# A helical minibinder on the surface of RidA

The surface that the binder covered on RidA, an enamine deaminase from an unclassified deltaproteobacterium, consisted of one face of a helix, a neighboring glycine-rich loop and a short acidic stretch. It mixed exposed hydrophobic side chains with charged groups and accessible backbone. The binder was a 70-residue miniprotein with three helices.

Target sequence: MRKSIGKVYHAGGRMPWGEGAVARGTFVFLSGTTGRDPETDLCPPSMGEQTLMCWDRIKESLEKVGTSCKNIVQRVTYVTDMDEWFSHGLLFQNRWMAKNCPELLDDEPGSALIGVTRLALREMKVEIMVVAVIPE

Starting binder sequence: SNLEIVEDAIDTFREIIAEADDGDDDDLDEEVEKFFDDSIKAIKKLGSSELLQKFHFEASDLQRRVLKSR

Computed backbone of the complex, before any changes:
């Protein structure tokens, strides 16, 4: 079971995160996922492309253990440039979700967005860490 | 007014994303990047983190609504 606590609104606009989630089942705690392409070992140059890579990799990891992105209950996003996140990364994330997991656009997990000086490698612009549930 | 500057930027963004072709991400990358660079610079000159936050979240909400309507 995964259930949203509620949607979040500011100034009448819907926020890209939820208040949180209540869940019952087996929990999956993924390591932070960066935009490094596992085939090339390189990061795409833009934050948006790295964000797409993060989500492709998260989706694959969750599928390996028998769940999917719609079962994500918590998401933390670490970015090296907050303006670039809102102008690029977030918009690419929304497009990825619309195509691959529209449930998360409608019912976002509990979330945090955090600016950092840098990630483990200088070319890394975004890292996403999720907790999901295998419901039952 | 300062609020009108943010509202005009959101209206401009609406026009940009309404013209985007299905499955063609290149238009989004090129035009949106320039739009956001220009808009963020203008809104930062207003000196209000609340207005900048309003711009960022309203732009995301608008995009999400357009994506859901497809």
């Amino acid at each position: 079971m995964r259930k949203s606590i509620g949607k979040v609104y500011h100034a009448g606009g819907r926020m890209p995160w939820g208040e949180g989630a209540v869940a019952r089942g087996t929990f999956v705690f993924l390591s932070g996922t960066t935009g490094r392409d596992p085939e090339t070992d390189l990061c795409p140059p833009s934050m948006g492309e790295q964000t797409l890579m993060c989500w492709d990799r998260i989706k694959e990891s969750l599928e390996k253990v028998g769940t999917s992105c719609k079962n994500i209950v918590q998401r933390v996003t670490y970015v090296t440039d907050m303006d670039e996140w809102f102008s690029h990364g977030l918009l690419f994330q929304n497009r990825w979700m619309a195509k691959n997991c529209p449930e998360l656009l409608d019912d976002e997990p509990g979330s945090a967005l955090i600016g950092v000086t840098r990630l483990a490698l200088r070319e890394m612009k975004v890292e996403i860490m999720v907790v999901a549930v295998i419901p039952e | 007014s300062n609020l009108e500057i943010v509202e005009d930027a959101i209206d401009t963004f609406r026009e940009i994303i309404a013209e985007a072709d299905d499955g063609d991400d290149d238009d989004l990358d090129e035009e949106v990047e320039k739009f956001f660079d220009d808009s963020i610079k203008a809104i930062k000159k207003l000196g209000s983190s609340e207005l900048l936050q309003k711009f960022h979240f309203e732009a995301s909400d608008l995009q999400r609504r357009v994506l859901k309507s497809r």

All structures were modeled, and each verdict on binding was a prediction from the modeled interface, not a measurement. Each candidate was made from the incumbent, the best design up to that point, and was compared with it.

## The target helix around Leu91 and Asn94

The first candidate carried Q63L, in binder helix 3. Gln63 had rested against target Leu91 and Asn94, hydrogen bonding to Asn94 and to the Leu91 backbone. The replacement was predicted to be strongly deleterious, and the starting design remained the incumbent. No reliable bound arrangement emerged. Leucine is close to glutamine in size but its side chain cannot form hydrogen bonds, so loss of the amide was the likely cause.

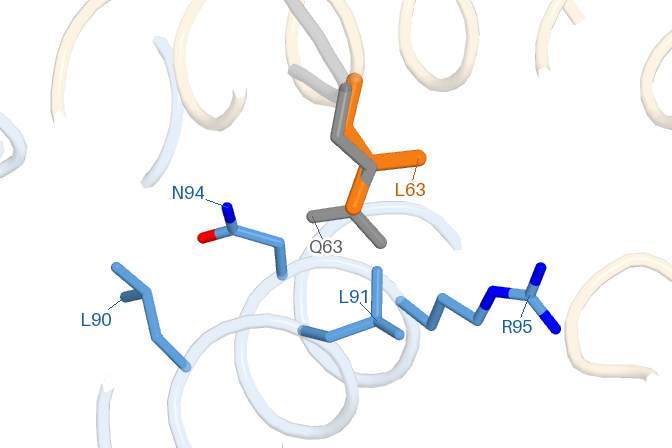
Binder replacement Q63L, with the old side chain in gray, the new one in orange, and target Leu90, Leu91, Asn94 and Arg95 in blue. In every panel, a dashed line is a polar contact in that particular model; the description keeps to bonds found in a majority of the models.

V32I/K54R changed two peripheral positions. Binder Val32, in helix 2, had only grazed target Leu91, and binder Lys54, in helix 3, had just reached target Ala11. The pair was computed to be favorable and became the incumbent. Ile32 now brushed target Arg95 as well as Leu91, while Arg54 brushed target Gly12 as well as Ala11. The larger side chains may have filled out the rim, but such faint contacts explained little, and neither replacement could be credited alone.

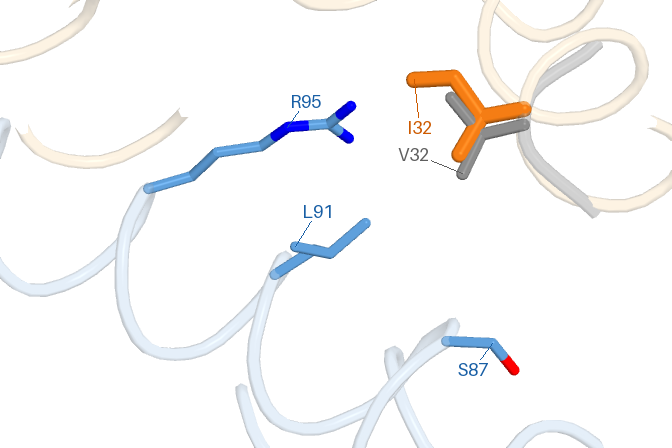
Binder replacement V32I beside target Ser87, Leu91 and Arg95.

Q63L was then made in the new incumbent, where binder Gln63 still lay against target Leu91 and hydrogen bonded to its backbone and to Asn94. Here too it was predicted to weaken binding greatly, and it was dropped. The binder could not be placed with confidence, which suggested that the glutamine mattered in both backgrounds.

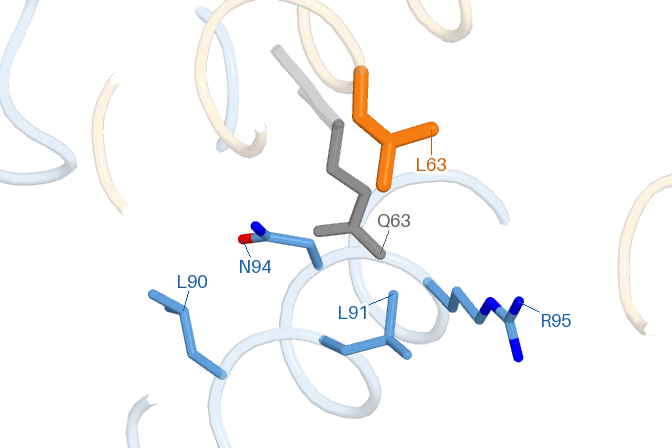
Binder replacement Q63L among target Leu90, Leu91, Asn94 and Arg95.

The next candidate was I40S/L67I. Binder Ile40, in helix 2, had contacted target Asp83, and binder Leu67, in helix 3, had lain across target Asn94, Arg95 and Ala98. The combination was computed to be highly unfavorable and was not kept. There was no dependable complex to inspect. Serine removes hydrophobic bulk, and the beta-branched isoleucine fits a helix differently from leucine, so either change could have been responsible.

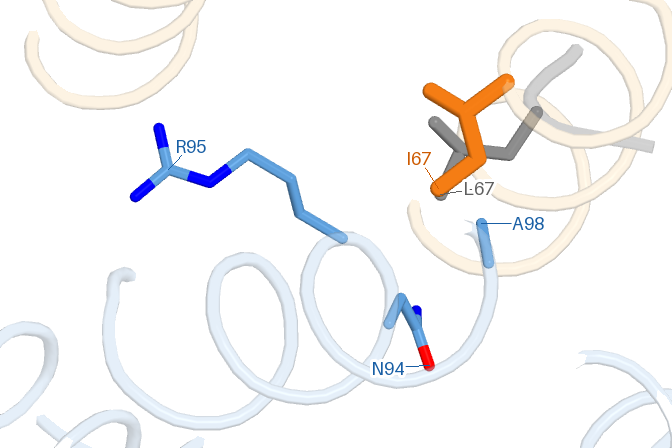
Binder replacement L67I facing target Asn94, Arg95 and Ala98.

I32A/Q63H shortened binder Ile32, which had skimmed target Leu91 and Arg95, and replaced the glutamine that bonded to target Leu91 and Asn94. Binding was predicted to weaken sharply, leaving the incumbent in place. The model did not settle on a trustworthy placement. Histidine can form hydrogen bonds, but its ring may not have matched the reach and geometry of glutamine, and the alanine may also have contributed.

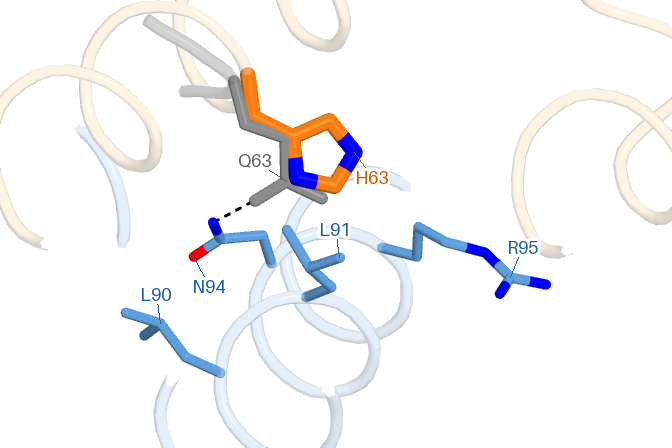
Binder replacement Q63H with target Leu90, Leu91, Asn94 and Arg95.

F36M exchanged the ring of binder Phe36, which had covered target Ser87 and Leu91 from helix 2, for a flexible chain. It was predicted to be neutral and was not carried forward. Met36 kept the same partners. Elsewhere, binder Asp25 gained a backbone hydrogen bond to target Arg95 and binder Leu28 met target Leu91 and Phe92, while binder Asp29 lost its salt bridge to Arg95. An aromatic ring therefore seemed dispensable if a long hydrophobic side chain took its place.

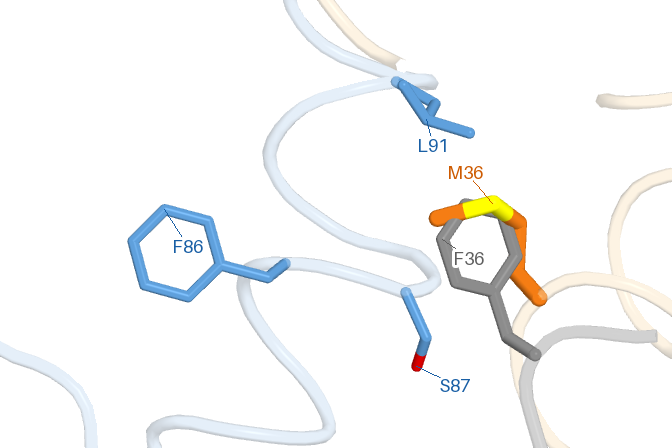
Binder replacement F36M next to target Phe86, Ser87 and Leu91.

Q63R/L67Y put larger residues on successive turns of binder helix 3, where Gln63 had bonded to target Leu91 and Asn94, and Leu67 had covered target Asn94, Arg95 and Ala98. This candidate was predicted to be severely deleterious and was set aside. It gave no credible bound structure, perhaps because of crowding or because Arg63 brought positive charge near target Arg95. The effects could not be separated, although the result matched those of the other candidates lacking Gln63.

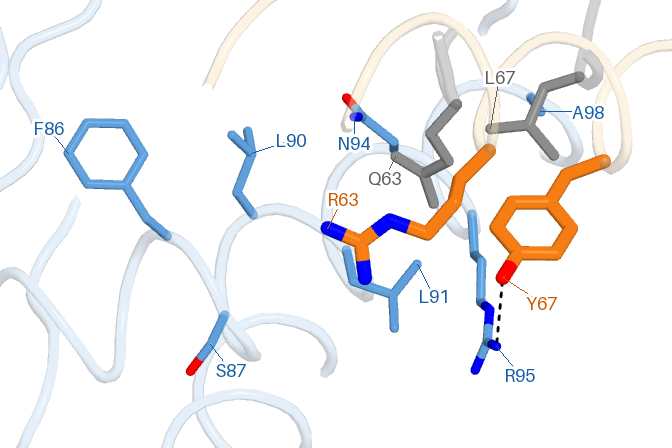
Binder replacements Q63R/L67Y along target Leu90, Leu91, Asn94, Arg95 and Ala98.

## Binder helix 1 and its neighbors

In F13T/F36L, two binder phenylalanines were replaced. Phe13, in helix 1, had made only glancing contact with target Leu91, and Phe36 had sat on target Ser87 and Leu91. The pair was computed to be very unfavorable and was discarded. Leu36 retained those partners, Thr13 had no consistent target contact, and binder Arg64 lost its hydrogen bond to the backbone of target Leu105. Removing both rings may have disturbed how the binder's helices packed together, but neither replacement was tested alone.

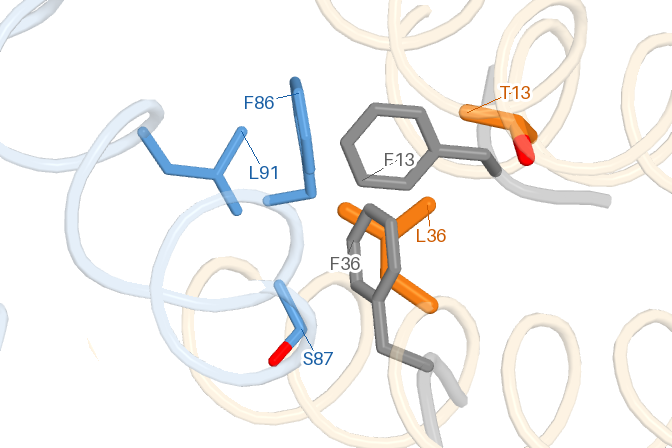
Binder replacements F13T/F36L with target Phe86, Ser87 and Leu91.

E19D shortened binder Glu19, a helix 1 residue with no lasting contact with the target. The prediction was neutral, so the incumbent stood. Asp19 also stayed clear of the target, and keeping the same charge away from the interface presumably changed little.

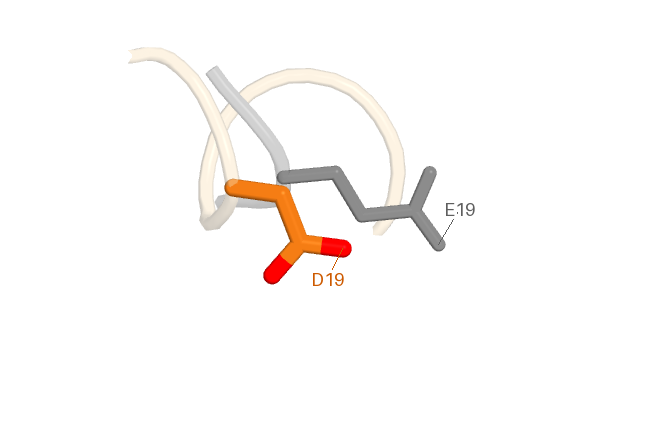
Binder replacement E19D, with no target residue near enough to be drawn.

## The acidic stretch at target Asp106 and Glu108

R64K/K68H altered the end of binder helix 3. Arg64 had leaned on target Arg14, Asn94 and Leu105, with a hydrogen bond to the Leu105 backbone and a salt bridge to Glu108. Binder Lys68 had touched target Leu105 and formed a salt bridge with Asp106, and both binder residues lay near the like charge of target Arg14. The replacements were predicted to weaken binding and were not adopted.

Lys64 preserved the salt bridge to target Glu108 but not the backbone hydrogen bond, while His68 merely touched target Asp106. The lost polar interactions probably outweighed any relief from having less positive charge near target Arg14, though the share of each replacement was unknown.

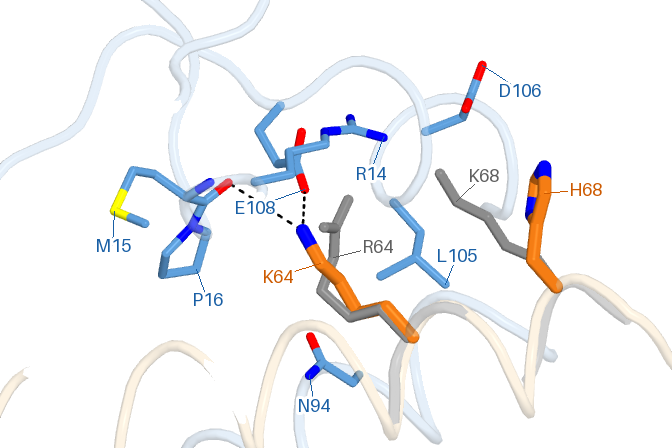
Binder replacements R64K/K68H among target Arg14, Asn94, Leu105, Asp106 and Glu108.

## Target Phe86 and the glycine-rich loop

H56K placed a lysine in binder helix 3 where His56 had rested on target Phe86. It was computed to be strongly unfavorable, and the histidine stayed. Lys56 still touched Phe86 and even formed a salt bridge with target Asp83. Binder Asp29 and Phe36 gained packing against target Arg95 and Phe86, respectively, while binder Glu58 left target Gly12. A flat ring probably suited Phe86 better than a flexible charged chain, and an exposed salt bridge often repays little of the cost of displacing water.

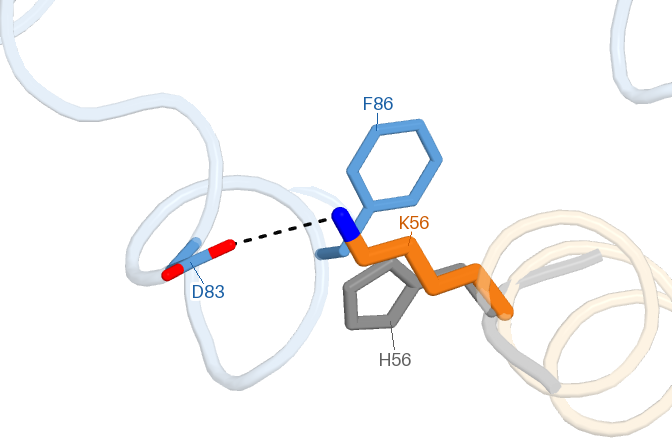
Binder replacement H56K beside target Asp83 and Phe86.

E58F introduced an aromatic ring at binder Glu58, which had lain against target Gly12. A large weakening of binding was predicted, and the candidate went no further. Phe58 found no stable partner on the target. Glycine offers mostly polar backbone, so this part of the loop may have had nowhere to bury a bulky hydrophobic group.

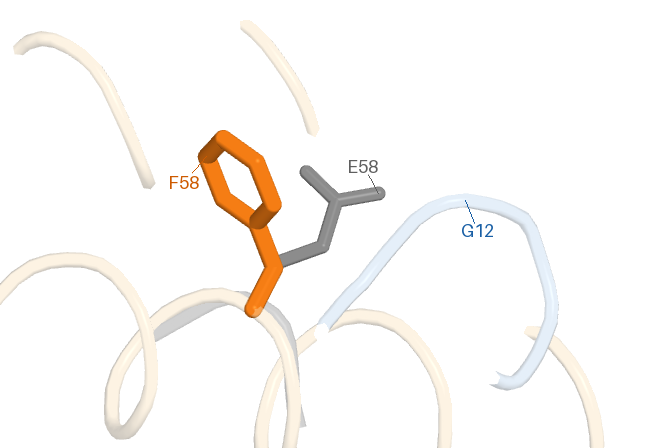
Binder replacement E58F near target Gly12.

D61G removed the side chain of binder Asp61, which had sat against target Arg14. The replacement was predicted to be highly deleterious and was rejected. The variant's position on the target was left uncertain. It had lost a negative charge beside the target arginine and gained a residue that tends to destabilize helices, and either effect could have accounted for the result.

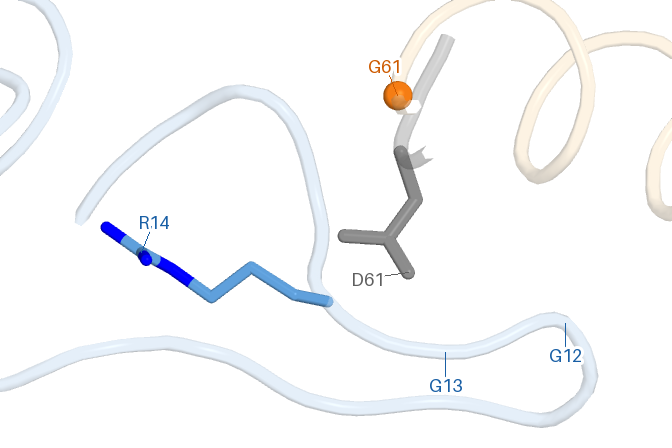
Binder replacement D61G, with the variant laid onto the earlier design's pose, beside target Gly12, Gly13 and Arg14.

S60N enlarged binder Ser60, which had contacted target Leu90 and hydrogen bonded to Asn94. This replacement was predicted to strengthen binding, and the candidate became the incumbent. Asn60 kept those interactions and also reached target Pro16. Nearby, binder Phe57 lost its contact with Pro16, and binder His56 gained a hydrogen bond to target Asp83. Asparagine appeared long enough to span the gap between the target's helix and loop while still offering Asn94 a polar partner.

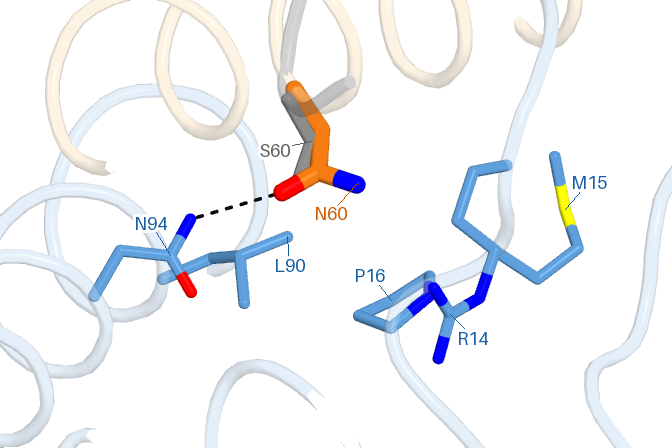
Binder replacement S60N with target Pro16, Leu90 and Asn94.

## The target helix from Asp83 to Arg95

I32V/G47D restored the starting valine at binder Ile32, which had lightly touched target Leu91 and Arg95, and changed binder Gly47, a loop residue without a regular target partner. The candidate was predicted to be neutral, so Ile32 and Gly47 were retained. Val32 grazed only target Leu91, and Asp47 made no persistent contact. This hinted that isoleucine had mattered little in the earlier V32I/K54R gain, although the accompanying loop change prevented a clean comparison.

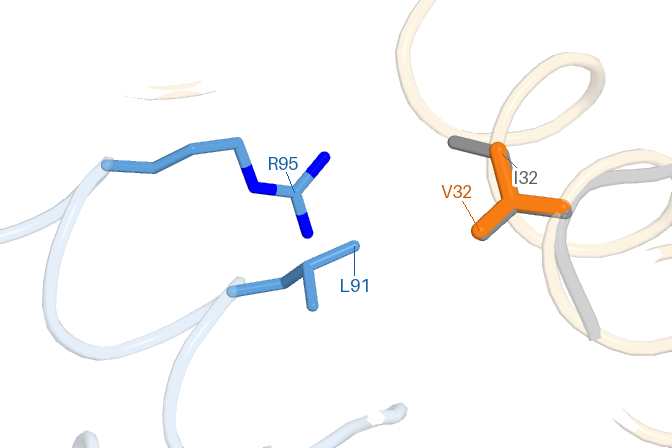
Binder replacement I32V near target Leu91 and Arg95.

H56A cut back binder His56, which by then lay on target Phe86 and hydrogen bonded to Asp83. The change was computed to be unfavorable and was not kept. Ala56 still touched Phe86 but lost the hydrogen bond. Binder Ile5, Ala9 and Thr12 gained contacts with target Asp83, Ser87 and His88, respectively, while binder Asp29 lost its salt bridge to target Arg95 and binder Glu33 parted from target His88. The binder seemed to have shifted, perhaps because a methyl group could not fill the space left by the ring.

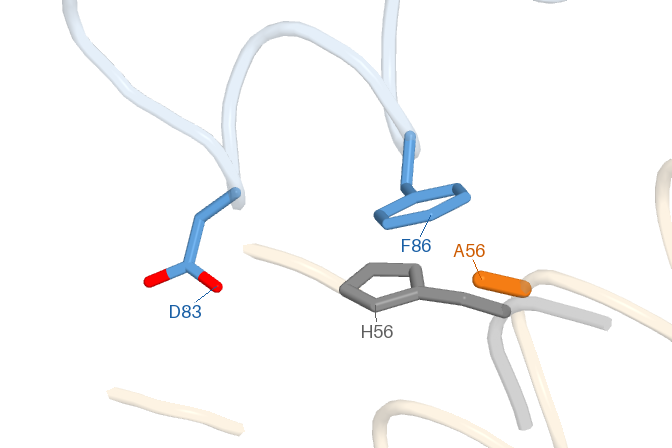
Binder replacement H56A next to target Asp83 and Phe86.

H56F replaced the same binder histidine, with its contact on target Phe86 and hydrogen bond to Asp83, by a nonpolar ring. It was predicted to be beneficial and gave a new incumbent. Phe56 lay against both target residues without the hydrogen bond, and binder Ile40 no longer touched Asp83. Together with the lysine and alanine results, this suggested that aromatic packing mattered more here than a polar link to target Asp83.

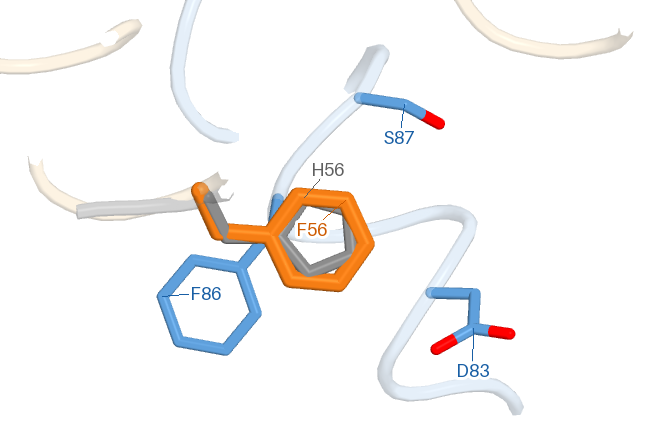
Binder replacement H56F with target Asp83, Phe86 and Ser87.

F13D/E58N changed binder Phe13, which now rested on target Leu91, and binder Glu58, which touched target Gly12 and shared a backbone-to-backbone hydrogen bond with it. The pair was predicted to weaken binding greatly, and the incumbent was unchanged. Asp13 contacted target Ser87 and Leu91, while Asn58 touched Gly12 without the hydrogen bond.

Binder Thr12 and Ile16 moved against target His88, with Ile16 also meeting Leu91. Meanwhile, binder Phe36 left target Ser87 and Leu91, and binder Asp29 lost its salt bridge to target Arg95. A charge beside the hydrophobic Leu91 may have driven this rearrangement, but a contribution from E58N could not be excluded.

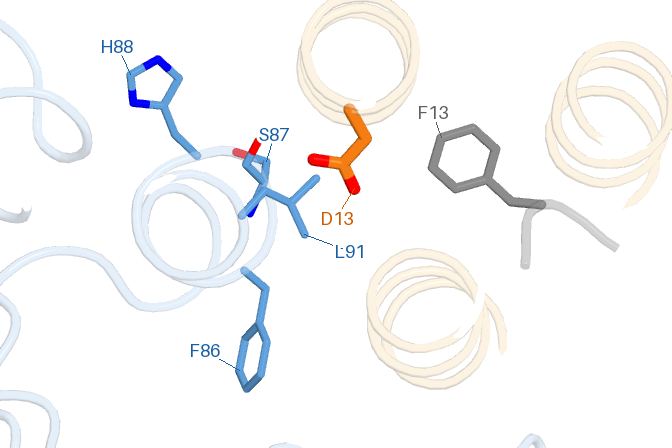
Binder replacement F13D, with the old binder laid onto the new pose, beside target Phe86, Ser87, His88 and Leu91.

## The interface as a whole

The best design overall carried V32I/K54R/H56F/S60N. It was predicted to bind much more strongly than the starting design, and its interface was modeled with confidence.

Final binder sequence: SNLEIVEDAIDTFREIIAEADDGDDDDLDEEIEKFFDDSIKAIKKLGSSELLQRFFFEANDLQRRVLKSR

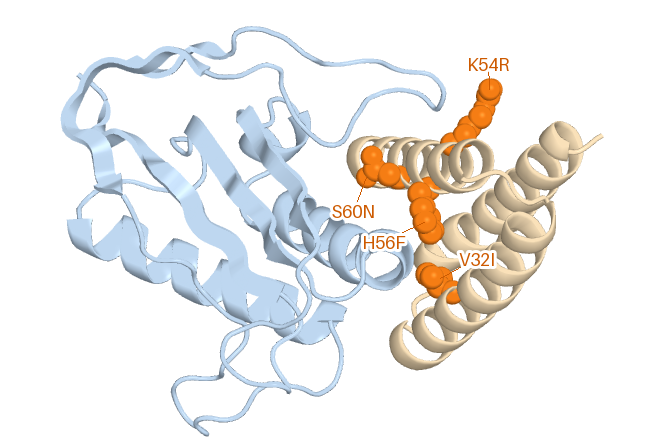
The whole final complex, with the target in pale blue, the binder in pale orange and the side chains that differ from the start as orange spheres.

Binder helix 3 carried most of the modeled interface. Its Phe57 lay among target Gly12, Met15, Pro16, Trp17 and Phe86, and its Asp61 hydrogen bonded to the backbone of target Arg14. From helix 2, binder Asp29 and Lys44 formed salt bridges with target Arg95 and Asp83, respectively. Binder Phe57, Asp29 and Lys44 were never replaced, so their importance remained untested.

The predictions favored a binder with an aromatic ring at position 56 against target Phe86, asparagine at 60 between target Pro16 and Asn94, and glutamine at 63 to bond with target Asn94 and the Leu91 backbone. They also favored keeping binder Glu58 and Asp61 beside the target loop, and accepted phenylalanine or methionine at 36. Paired replacements gave less direct support for hydrophobic residues like binder Phe13, Ile40 and Leu67, and for binder Arg64 and Lys68 facing the acidic stretch. The predictions argued against giving up the amide at binder position 63, and against lysine or alanine at 56, a bulky ring at 58 and glycine at 61.